# Side-chain changes in a minibinder against a short chain dehydrogenase

The target was a short chain dehydrogenase from Alteromonadaceae.

Target sequence: MMPEKRLEDLHTRQLQRYFAVNSIIPALWLKHLVSLFEPGQDARLMFLSARVGSIEDNRLGGWYGYRASKAALNMLVKTAQVEYARRVPGVKLMCYHPGTVDTELSRPFSGGMPRNRRFSTEQAAQYLLSELQKPRAENQAVFVDWRGDKVCW

Starting minibinder sequence: GPVIIAGDADSKSPLARARRRLARELGLLHVYLIIYGEELARRLPRADEEVERLVEELRRRLEEAERARQ

Predicted structure:
């Protein structure tokens, strides 16, 4: 899928694909996963989101389908946590922004992206694991990045 | 307890490699990645039924992993 840079780039099928992949499928997982757990069971459900899906942080614009579909994901997860808290209170939900992950070990001269946002797959796994292991006392969904910083919804 | 990660990642993405490391270090009981949203999205009319089936498979894997730890 190609990111939309301007309004004329919006097309029905591409928008449908963004929402199908990033919003509808995750919603179906939320629906079916709730019955996997018993009420006293502790668990973590992490949904891979993106900073660009933050409504409050959106200053740059563009990327209409991606931004909107990730914002919808955030809303679905936040809404689902309310129901999970009643049915399976030990299951904590989160939206996670993993940053930019490099598919190969560092190329000596990667262009364009700041180094503090490009990670090997091993680094990405470690950051993700660290966030998963943090204590969660409250039954409110959280939106965090790889550094452990909160991302505005 | 179980850790489930859901994301839009293909088998060649950096996240898929991170998933393999997480599964290796934590074992199947703690980390499960729900990926390939594109494949389910291509079959969207049947996605509800497919996700239900995948969750039942995940349940079986969790039960097997728990027995293996005992």
């Amino acid at each position: 899928m190609m990111p939309e840079k301007r309004l004329e780039d919006l097309h029905t099928r591409q928008l449908q694909r963004y929402f199908a992949v990033n919003s509808i499928i995750p919603a179906l997982w939320l629906k079916h996963l709730v019955s996997l757990f018993e009420p006293g069971q502790d668990a973590r459900l992490m949904f891979l989101s993106a900073r660009v899906g933050s409504i409050e942080d959106n200053r740059l614009g563009g990327w209409y389908g991606y931004r909107a579909s990730k914002a919808a994901l955030n809303m679905l997860v936040k809404t689902a946590q309310v129901e999970y808290a009643r049915r399976v209170p030990g299951v904590k939900l989160m939206c996670y922004h993993p940053g930019t992950v490099d598919t190969e070990l560092s190329r000596p001269f990667s262009g364009g992206m700041p180094r503090n946002r490009r990670f090997s797959t091993e680094q990405a796994a470690q950051y993700l694991l660290s966030e998963l292991q943090k204590p969660r006392a409250e039954n409110q969904a959280v939106f965090v990045d790889w550094r452990g910083d909160k991302v505005c919804w | 307890g179980p850790v489930i990660i859901a994301g839009d990642a293909d088998s060649k993405s950096p996240l898929a490699r991170a998933r393999r490391r997480l599964a290796r270090e934590l074992g199947l009981l703690h980390v499960y990645l729900i990926i390939y949203g594109e494949e389910l999205a291509r079959r969207l009319p049947r996605a509800d039924e497919e996700v239900e089936r995948l969750v039942e498979e995940l349940r079986r894997r969790l039960e097997e992993a728990e027995r293996a730890r005992q």

All structures and effects on binding were obtained by computation, and none was measured experimentally.

## Variant 1

When Asp8Met/Leu44Ser was introduced, the complex was predicted to be far weaker, and the starting sequence remained the working design. Binder Asp8 had rested against target Val21, while Leu44, in the second helix, had covered the target's nonpolar Ala20, Ile24 and Ile25. The variant could not be placed reliably, so its contacts offered no explanation.

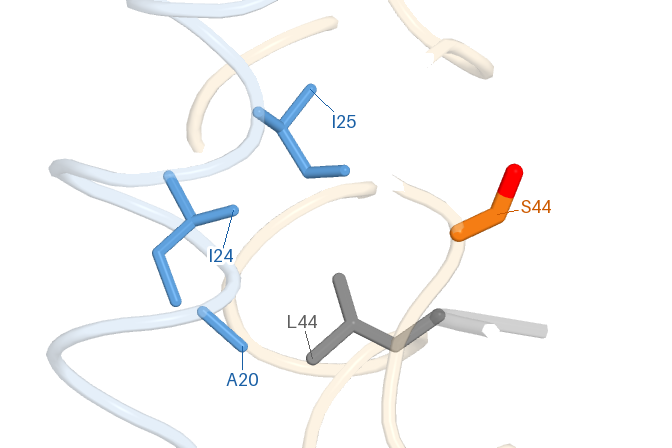
Leu44Ser on the earlier pose, with the old side chain in gray, the new one in orange and target Ala20, Ile24 and Ile25 in blue. Throughout, dashed lines are the polar contacts of just the one model drawn; the text follows the consensus of the predictions, so the two can differ.

## Variant 2

Ile4Met/Ala41Phe in the binder weakened predicted binding and was discarded. In the binder's first strand, Met4 kept its backbone hydrogen bonds to target Arg44 and Met46 but lost touch with Phe37. Binder Phe41 reached target Arg17, while binder Ile34 and Leu44 parted from target Leu33 and Ile24, respectively. The larger ring may have disturbed nearby packing.

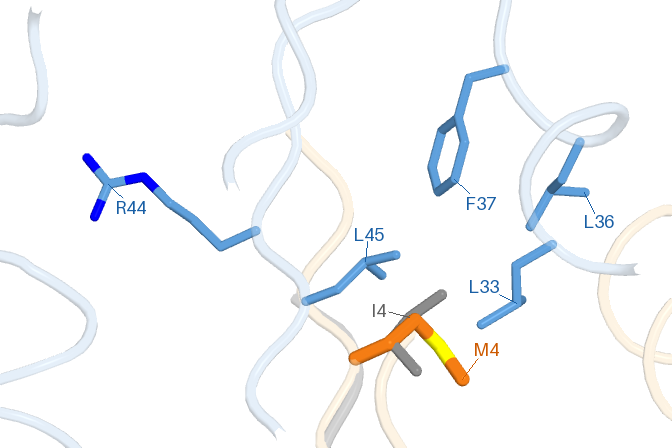
Ile4Met beside target Leu33, Leu36, Phe37, Arg44 and Leu45.

## Variant 3

The predicted effect of Ile4Tyr/Gly7Ile on binding was positive, and this variant became the working design. Binder Ile4 had faced target Leu33, Phe37 and Leu45, whereas Tyr4 lay against Arg44, Leu132 and Gln133. Binder Gly7 had only grazed target Leu48, but Ile7 packed against Trp29 and Phe47 and formed backbone hydrogen bonds with Met46 and Leu48.

Those bonds had previously belonged to binder Ala6, suggesting that the strand had slid by one residue along its target partner. The new register apparently gave both larger side chains a surface to cover, although their contributions were not separated.

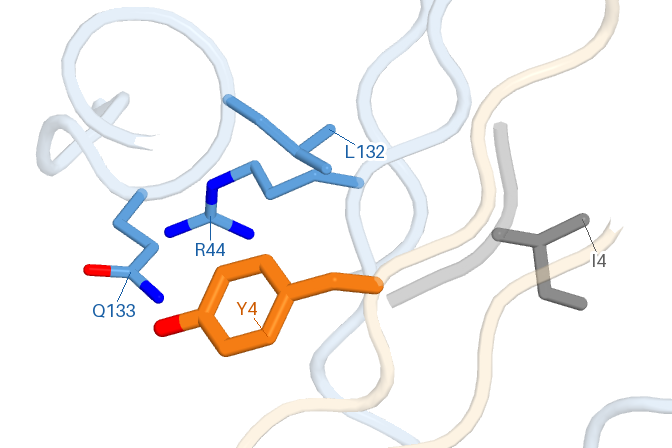
Ile4Tyr near target Arg44, Leu132 and Gln133, with the old binder laid onto the new pose.

## Variant 4

With Val3Ile/Leu62Ile, the modelled complex was tighter, and both changes entered the working design. Binder Ile3 preserved valine's contact with target Phe37 and its backbone bonds to Asp42 and Arg44, and also reached Gln41. Binder Ile62 met target Leu36 as leucine had. A longer side chain that remained β-branched, and so suited to a strand, may have helped at position 3, but neither change was tested alone.

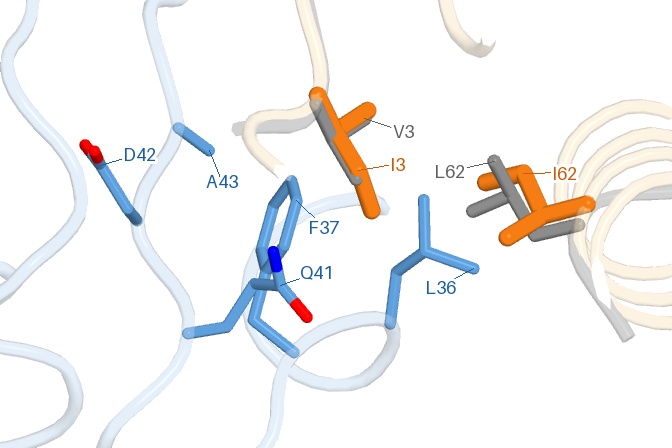
Val3Ile/Leu62Ile with target Leu36, Phe37, Gln41, Asp42 and Ala43.

## Variant 5

Ile3Leu/Val51Trp/Val55Tyr greatly weakened predicted binding and was rejected. Binder Leu3 kept its backbone bonds but exchanged target Phe37 and Gln41 for Ala43. In the second helix, Trp51 added a contact with target Ile25, whereas Tyr55 lost valine's contacts with target Trp29 and Leu33 and lay against His32 and Leu36. The aromatic rings may have been too bulky for this closely fitted helical face.

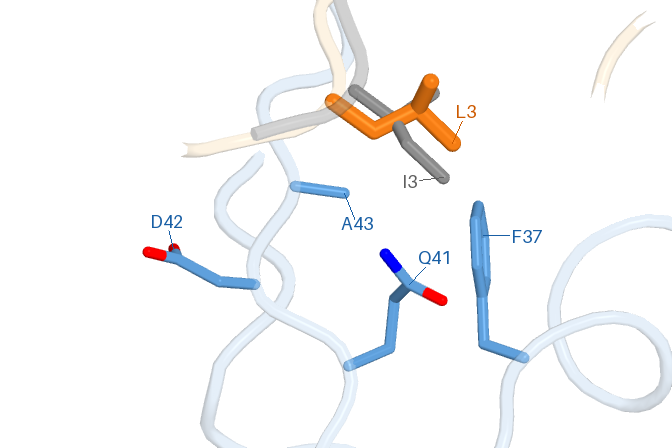
Ile3Leu near target Phe37, Gln41, Asp42 and Ala43.

## Variant 6

The computed effect of Ile7Pro/Lys12Glu/Leu22His was negative, so the working design stood. Binder Pro7 still touched target Phe47 but lost Trp29 and the backbone bonds to Met46 and Leu48, consistent with proline's lack of an amide hydrogen. Binder His22 gained a hydrogen bond to target Glu122 while giving up the nonpolar Leu129. Binder loop position 12 made no lasting contact with either charge.

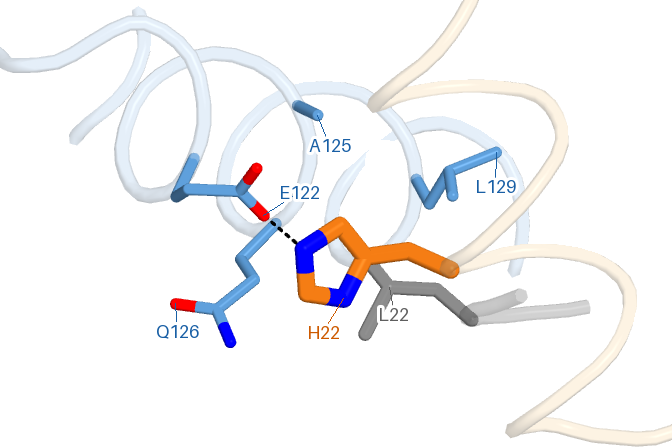
Leu22His with target Glu122, Ala125, Gln126 and Leu129.

## Variant 7

When Tyr4Pro/Ile7Gly/Tyr36Phe was introduced, the predicted complex was much weaker, and the changes were dropped. They removed both strand side chains acquired in variant 3, along with the hydroxyl through which binder Tyr36 had bonded to the backbone of target Val21. No dependable pose emerged, although proline and glycine would both be expected to destabilize a strand.

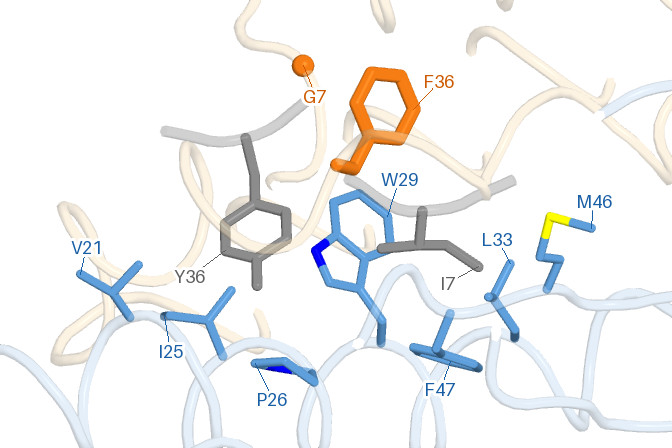
Ile7Gly/Tyr36Phe on the earlier pose, with target Val21, Ile25, Pro26, Trp29 and Phe47 among the residues drawn.

## Variant 8

Tyr36Ile/Leu44Lys left predicted binding about as it was and was not adopted. In a binder loop, Ile36 retained the packing against target Ile25, Pro26 and Trp29 without the hydrogen bond to Val21. Binder Lys44 lost leucine's hold on target Ala20, Ile24 and Ile25. Neither lost interaction therefore seemed essential, which also cautioned against blaming Leu44Ser alone for variant 1.

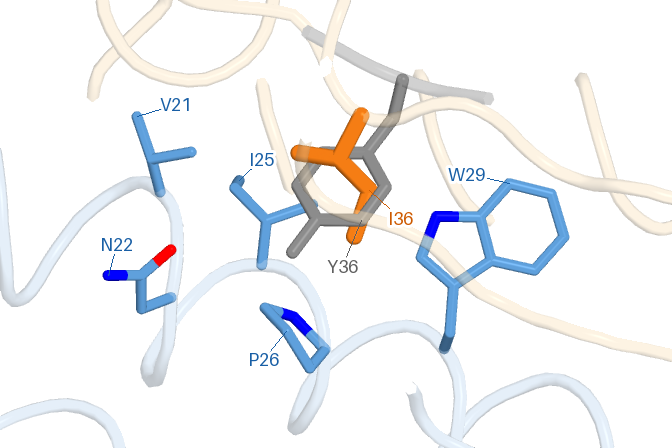
Tyr36Ile beside target Val21, Asn22, Ile25, Pro26 and Trp29.

## Variant 9

The predicted effect of Ala6Lys/Val51Ala was strongly negative, and neither change was kept. Binder Lys6 touched target Leu48 as well as Leu128, bringing a charged residue into nonpolar surroundings. Binder Ala51 reached only target His32, losing valine's contacts with Leu28 and Trp29. Together with variant 5, this hinted at a preference for intermediate size at position 51, although other changes confounded both comparisons.

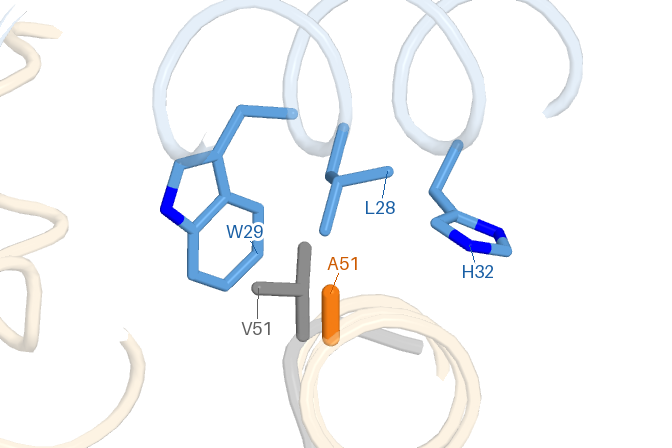
Val51Ala opposite target Leu28, Trp29 and His32.

## Variant 10

With Ile5Asn/Pro14Met, the modelled complex was far weaker, and the working design was retained. Binder Ile5 had packed against target Leu45 and paired with the backbone of Arg44 and Met46; Asn5 lost all of this as the pose shifted. Binder Met14 left proline's partners, target Thr103 and Thr121, for Leu48, Pro98, Ala124, Ala125 and Leu128. This new packing apparently could not compensate for the disrupted strand pairing.

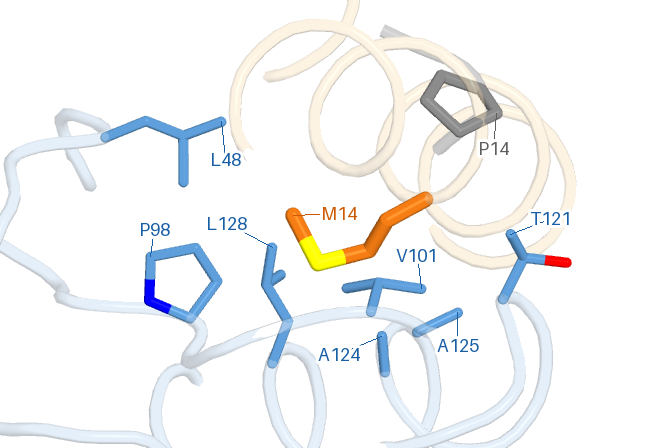
Pro14Met with the old binder laid onto the new pose, showing target Leu48, Pro98, Ala124, Ala125 and Leu128 among its neighbors.

## Variant 11

Tyr4Val/Ile7Gly in the binder sharply weakened predicted binding and was set aside. Val4 only brushed target Arg44 and no longer reached Leu132 or Gln133. Gly7 lost target Trp29 and Phe47 as well as its backbone bonds. This near reversal of variant 3 suggested that the larger side chains helped hold the strand against the target.

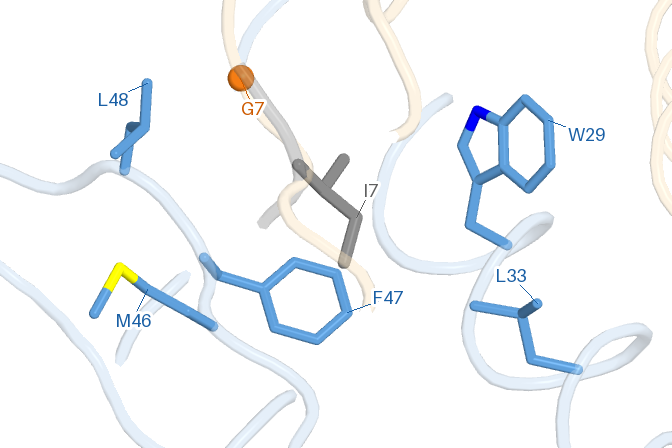
Ile7Gly with target Trp29, Leu33, Met46, Phe47 and Leu48.

## Variant 12

The computed effect of Ile7Glu/Leu26Ile/Arg59Glu was strongly negative, and the variant was discarded. The pose moved, leaving binder Glu7 with only a glancing contact to target Trp29; a carboxylate was probably ill suited to this aromatic site. Binder Glu59 lost arginine's hydrogen bond to the backbone of target Ser35 and its packing on Leu36. Binder position 26 lost an already marginal contact with target Leu129 and Gln133.

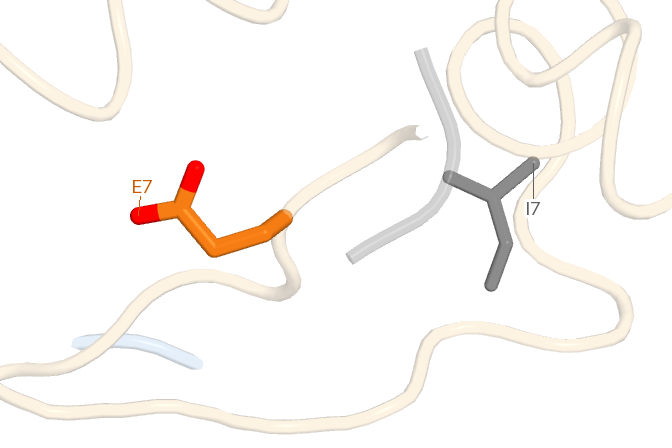
Ile7Glu with the old binder laid onto the new pose, where no target residue was near enough to draw.

## Variant 13

When Tyr4Gly/Ile7Ser/Asp8Glu was introduced, the predicted complex was much weaker, and the working design was unchanged. The binder shifted, and none of these strand positions held a stable contact, including position 8, where aspartate had rested on target Leu48. Glycine and serine probably offered too little surface to replace tyrosine and isoleucine.

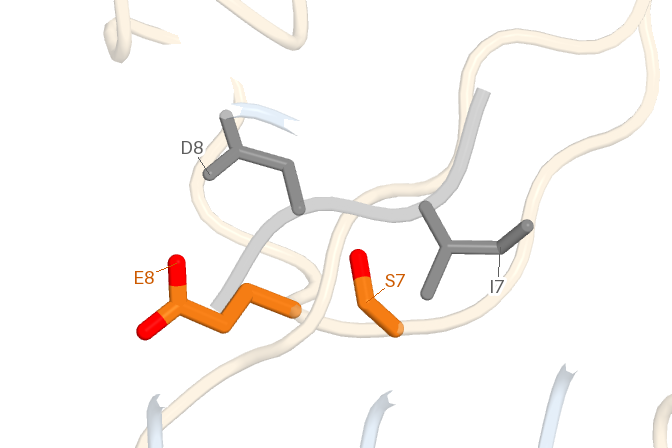
Ile7Ser/Asp8Glu with the old binder laid onto the new pose and no target residue within drawing range.

## Variant 14

Arg21His/Leu44Ile weakened predicted binding and was not carried forward. In the binder's first helix, Arg21 had formed a salt bridge with target Glu122, which the shorter, largely neutral histidine did not maintain. Binder Ile44 covered target Ala20, Ile24 and Ile25 as before. The lost bridge was a plausible cause, though isoleucine's lower helix propensity could also have contributed.

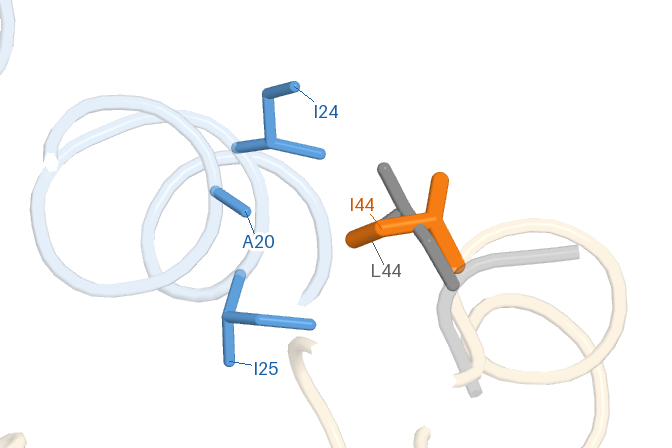
Leu44Ile against target Ala20, Ile24 and Ile25.

## Variant 15

The predicted effect of Ile34Tyr/Glu38Tyr/Glu52His was roughly neutral, and the working design was kept. Binder Tyr34 and His52 met the same partners as their predecessors, target Trp29 and His32, respectively. Binder Tyr38 stayed against target Val21 but lost the salt bridge to Arg17. That bridge appeared dispensable here, unless the other changes had offset its loss.

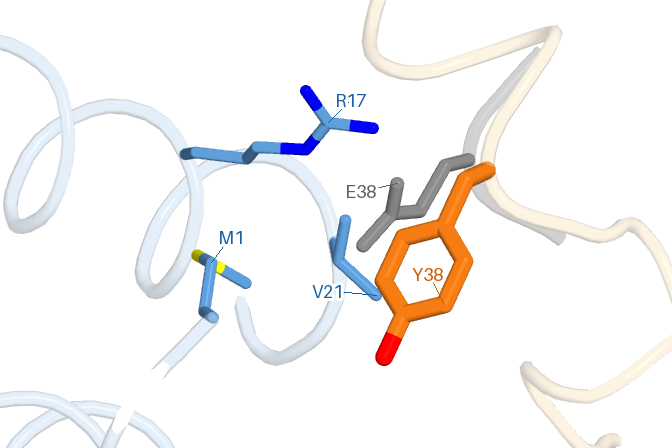
Glu38Tyr near target Met1, Arg17 and Val21.

## Variant 16

With Ile3Pro/Tyr4Gly/Ile62Leu, the modelled complex was weaker, and the changes were rejected. Binder Pro3 lost target Phe37 and Gln41 and the backbone bond to Asp42, while keeping that to Arg44. Binder Gly4 scarcely reached target Arg44 and Leu132. Because binder Leu62 still met target Leu36, the loosened start of the strand was the likelier cause.

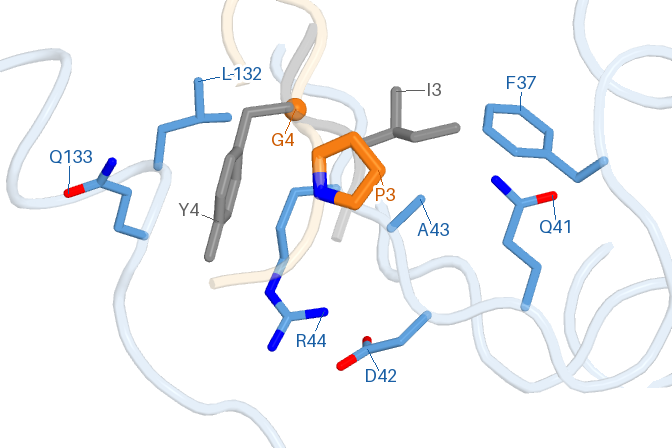
Ile3Pro/Tyr4Gly with target Phe37, Gln41, Asp42, Ala43, Arg44, Leu132 and Gln133.

## Variant 17

Ala47Leu/Asp48Pro greatly weakened predicted binding and was dropped. Binder Leu47 turned alanine's marginal contact with target Ile25 and Leu28 into closer packing. However, binder Pro48 lost everything aspartate had provided: a salt bridge to target Lys31, hydrogen bonding to His32 and packing on Leu28. Proline may also have distorted the second helix.

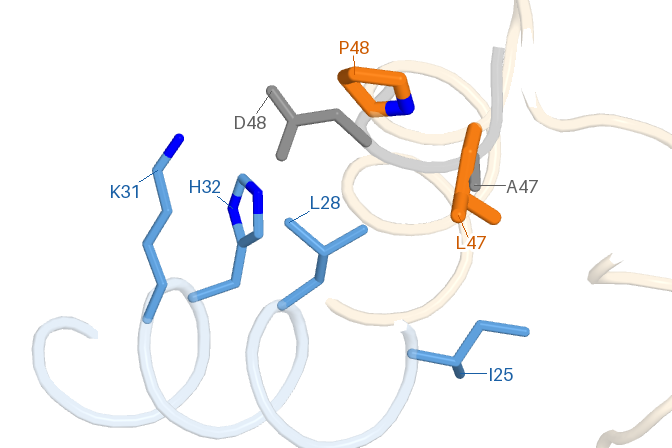
Ala47Leu/Asp48Pro opposite target Ile25, Leu28, Lys31 and His32.

## Variant 18

The computed effect of Tyr4Gly/Ile7Ser was strongly negative, leaving the working design in place. In a displaced pose, binder Gly4 only skimmed target Met46, and Ser7 had no stable partner. The Asp8Glu change of variant 13 was thus unnecessary for a large predicted loss. Variant 16 had carried Tyr4Gly with Ile7 intact and suffered less, which pointed to position 7 as particularly important.

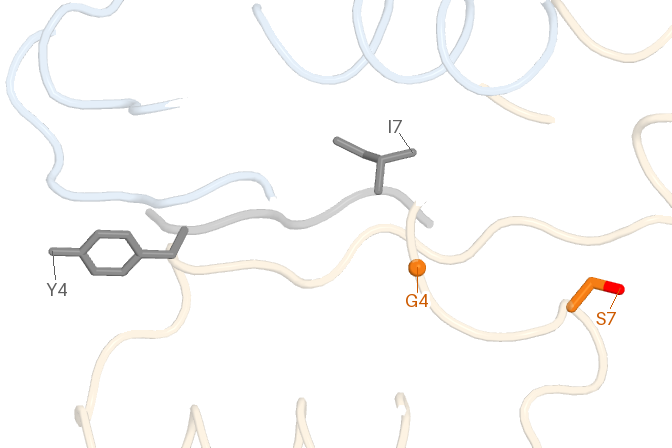
Tyr4Gly/Ile7Ser with the old binder laid onto the new pose, where no target residue lay close enough to show.

## Variant 19

When Pro2Arg/Ala18Glu/Arg19Ala was introduced, the complex was predicted to be tighter, and the variant became the working design. Binder Pro2 had touched only target Asp42; Arg2 formed a salt bridge with it and also lay against Ala43 and Arg44. In the first helix, Glu18 extended alanine's contact with target Glu122 to Thr121 and Ala125. Binder Ala19 settled against target Ala125 and Leu129, which arginine had hardly touched.

Binder Leu15 and Ala23 also gained nonpolar contacts, suggesting that the helix sat more snugly. These gains apparently outweighed the like charges of binder Arg2 near target Arg44 and binder Glu18 near target Glu122, although no single change could be credited.

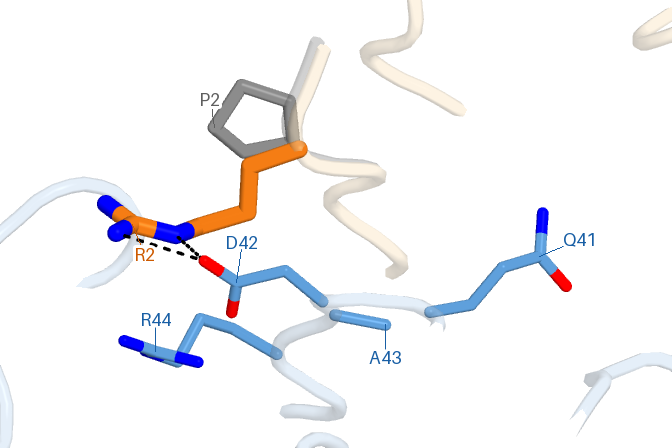
Pro2Arg beside target Gln41, Asp42, Ala43 and Arg44.

## The final design and the target's preferences

Variant 19 was the best design overall, with a confidently modelled interface and far stronger predicted binding than the starting minibinder. It carried Pro2Arg/Val3Ile/Ile4Tyr/Gly7Ile/Ala18Glu/Arg19Ala/Leu62Ile.

Final sequence: GRIYIAIDADSKSPLAREARRLARELGLLHVYLIIYGEELARRLPRADEEVERLVEELRRRIEEAERARQ

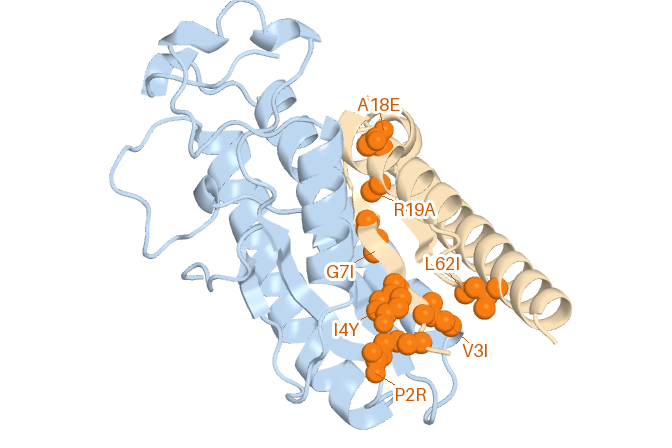
The final complex, with the target in pale blue, the binder in pale orange and side chains that differ from the start as orange spheres.

The predictions chiefly favored a binder strand paired with the backbone of target Asp42 to Leu48. Isoleucines at binder positions 3, 5 and 7 covered target Phe37, Leu45 and the Trp29/Phe47 pair, respectively. On the strand's other face, the large Tyr4 reached target Leu132 and Gln133, while Arg2, just ahead of the strand, complemented target Asp42.

On either side, the favored designs placed helices against largely nonpolar surfaces. Binder Leu15, the small Ala19 and Leu22 covered the region around target Ala125, Leu128 and Leu129. Compact valines at binder positions 51 and 55 fitted around target Trp29 and His32, and binder Asp48 supplied an acidic partner for target Lys31 and His32. Binder positions 34, 36, 38, 44 and 52 appeared more tolerant.

Since changes always came in groups, individual preferences remained inferences. The predictions disfavored variants with proline or glycine in the paired strand, polar or charged replacements for binder Ile5 and Ile7, lysine at position 6, histidine at 21 or 22, proline at 48, alanine at 51, or bulky aromatics at 51 and 55.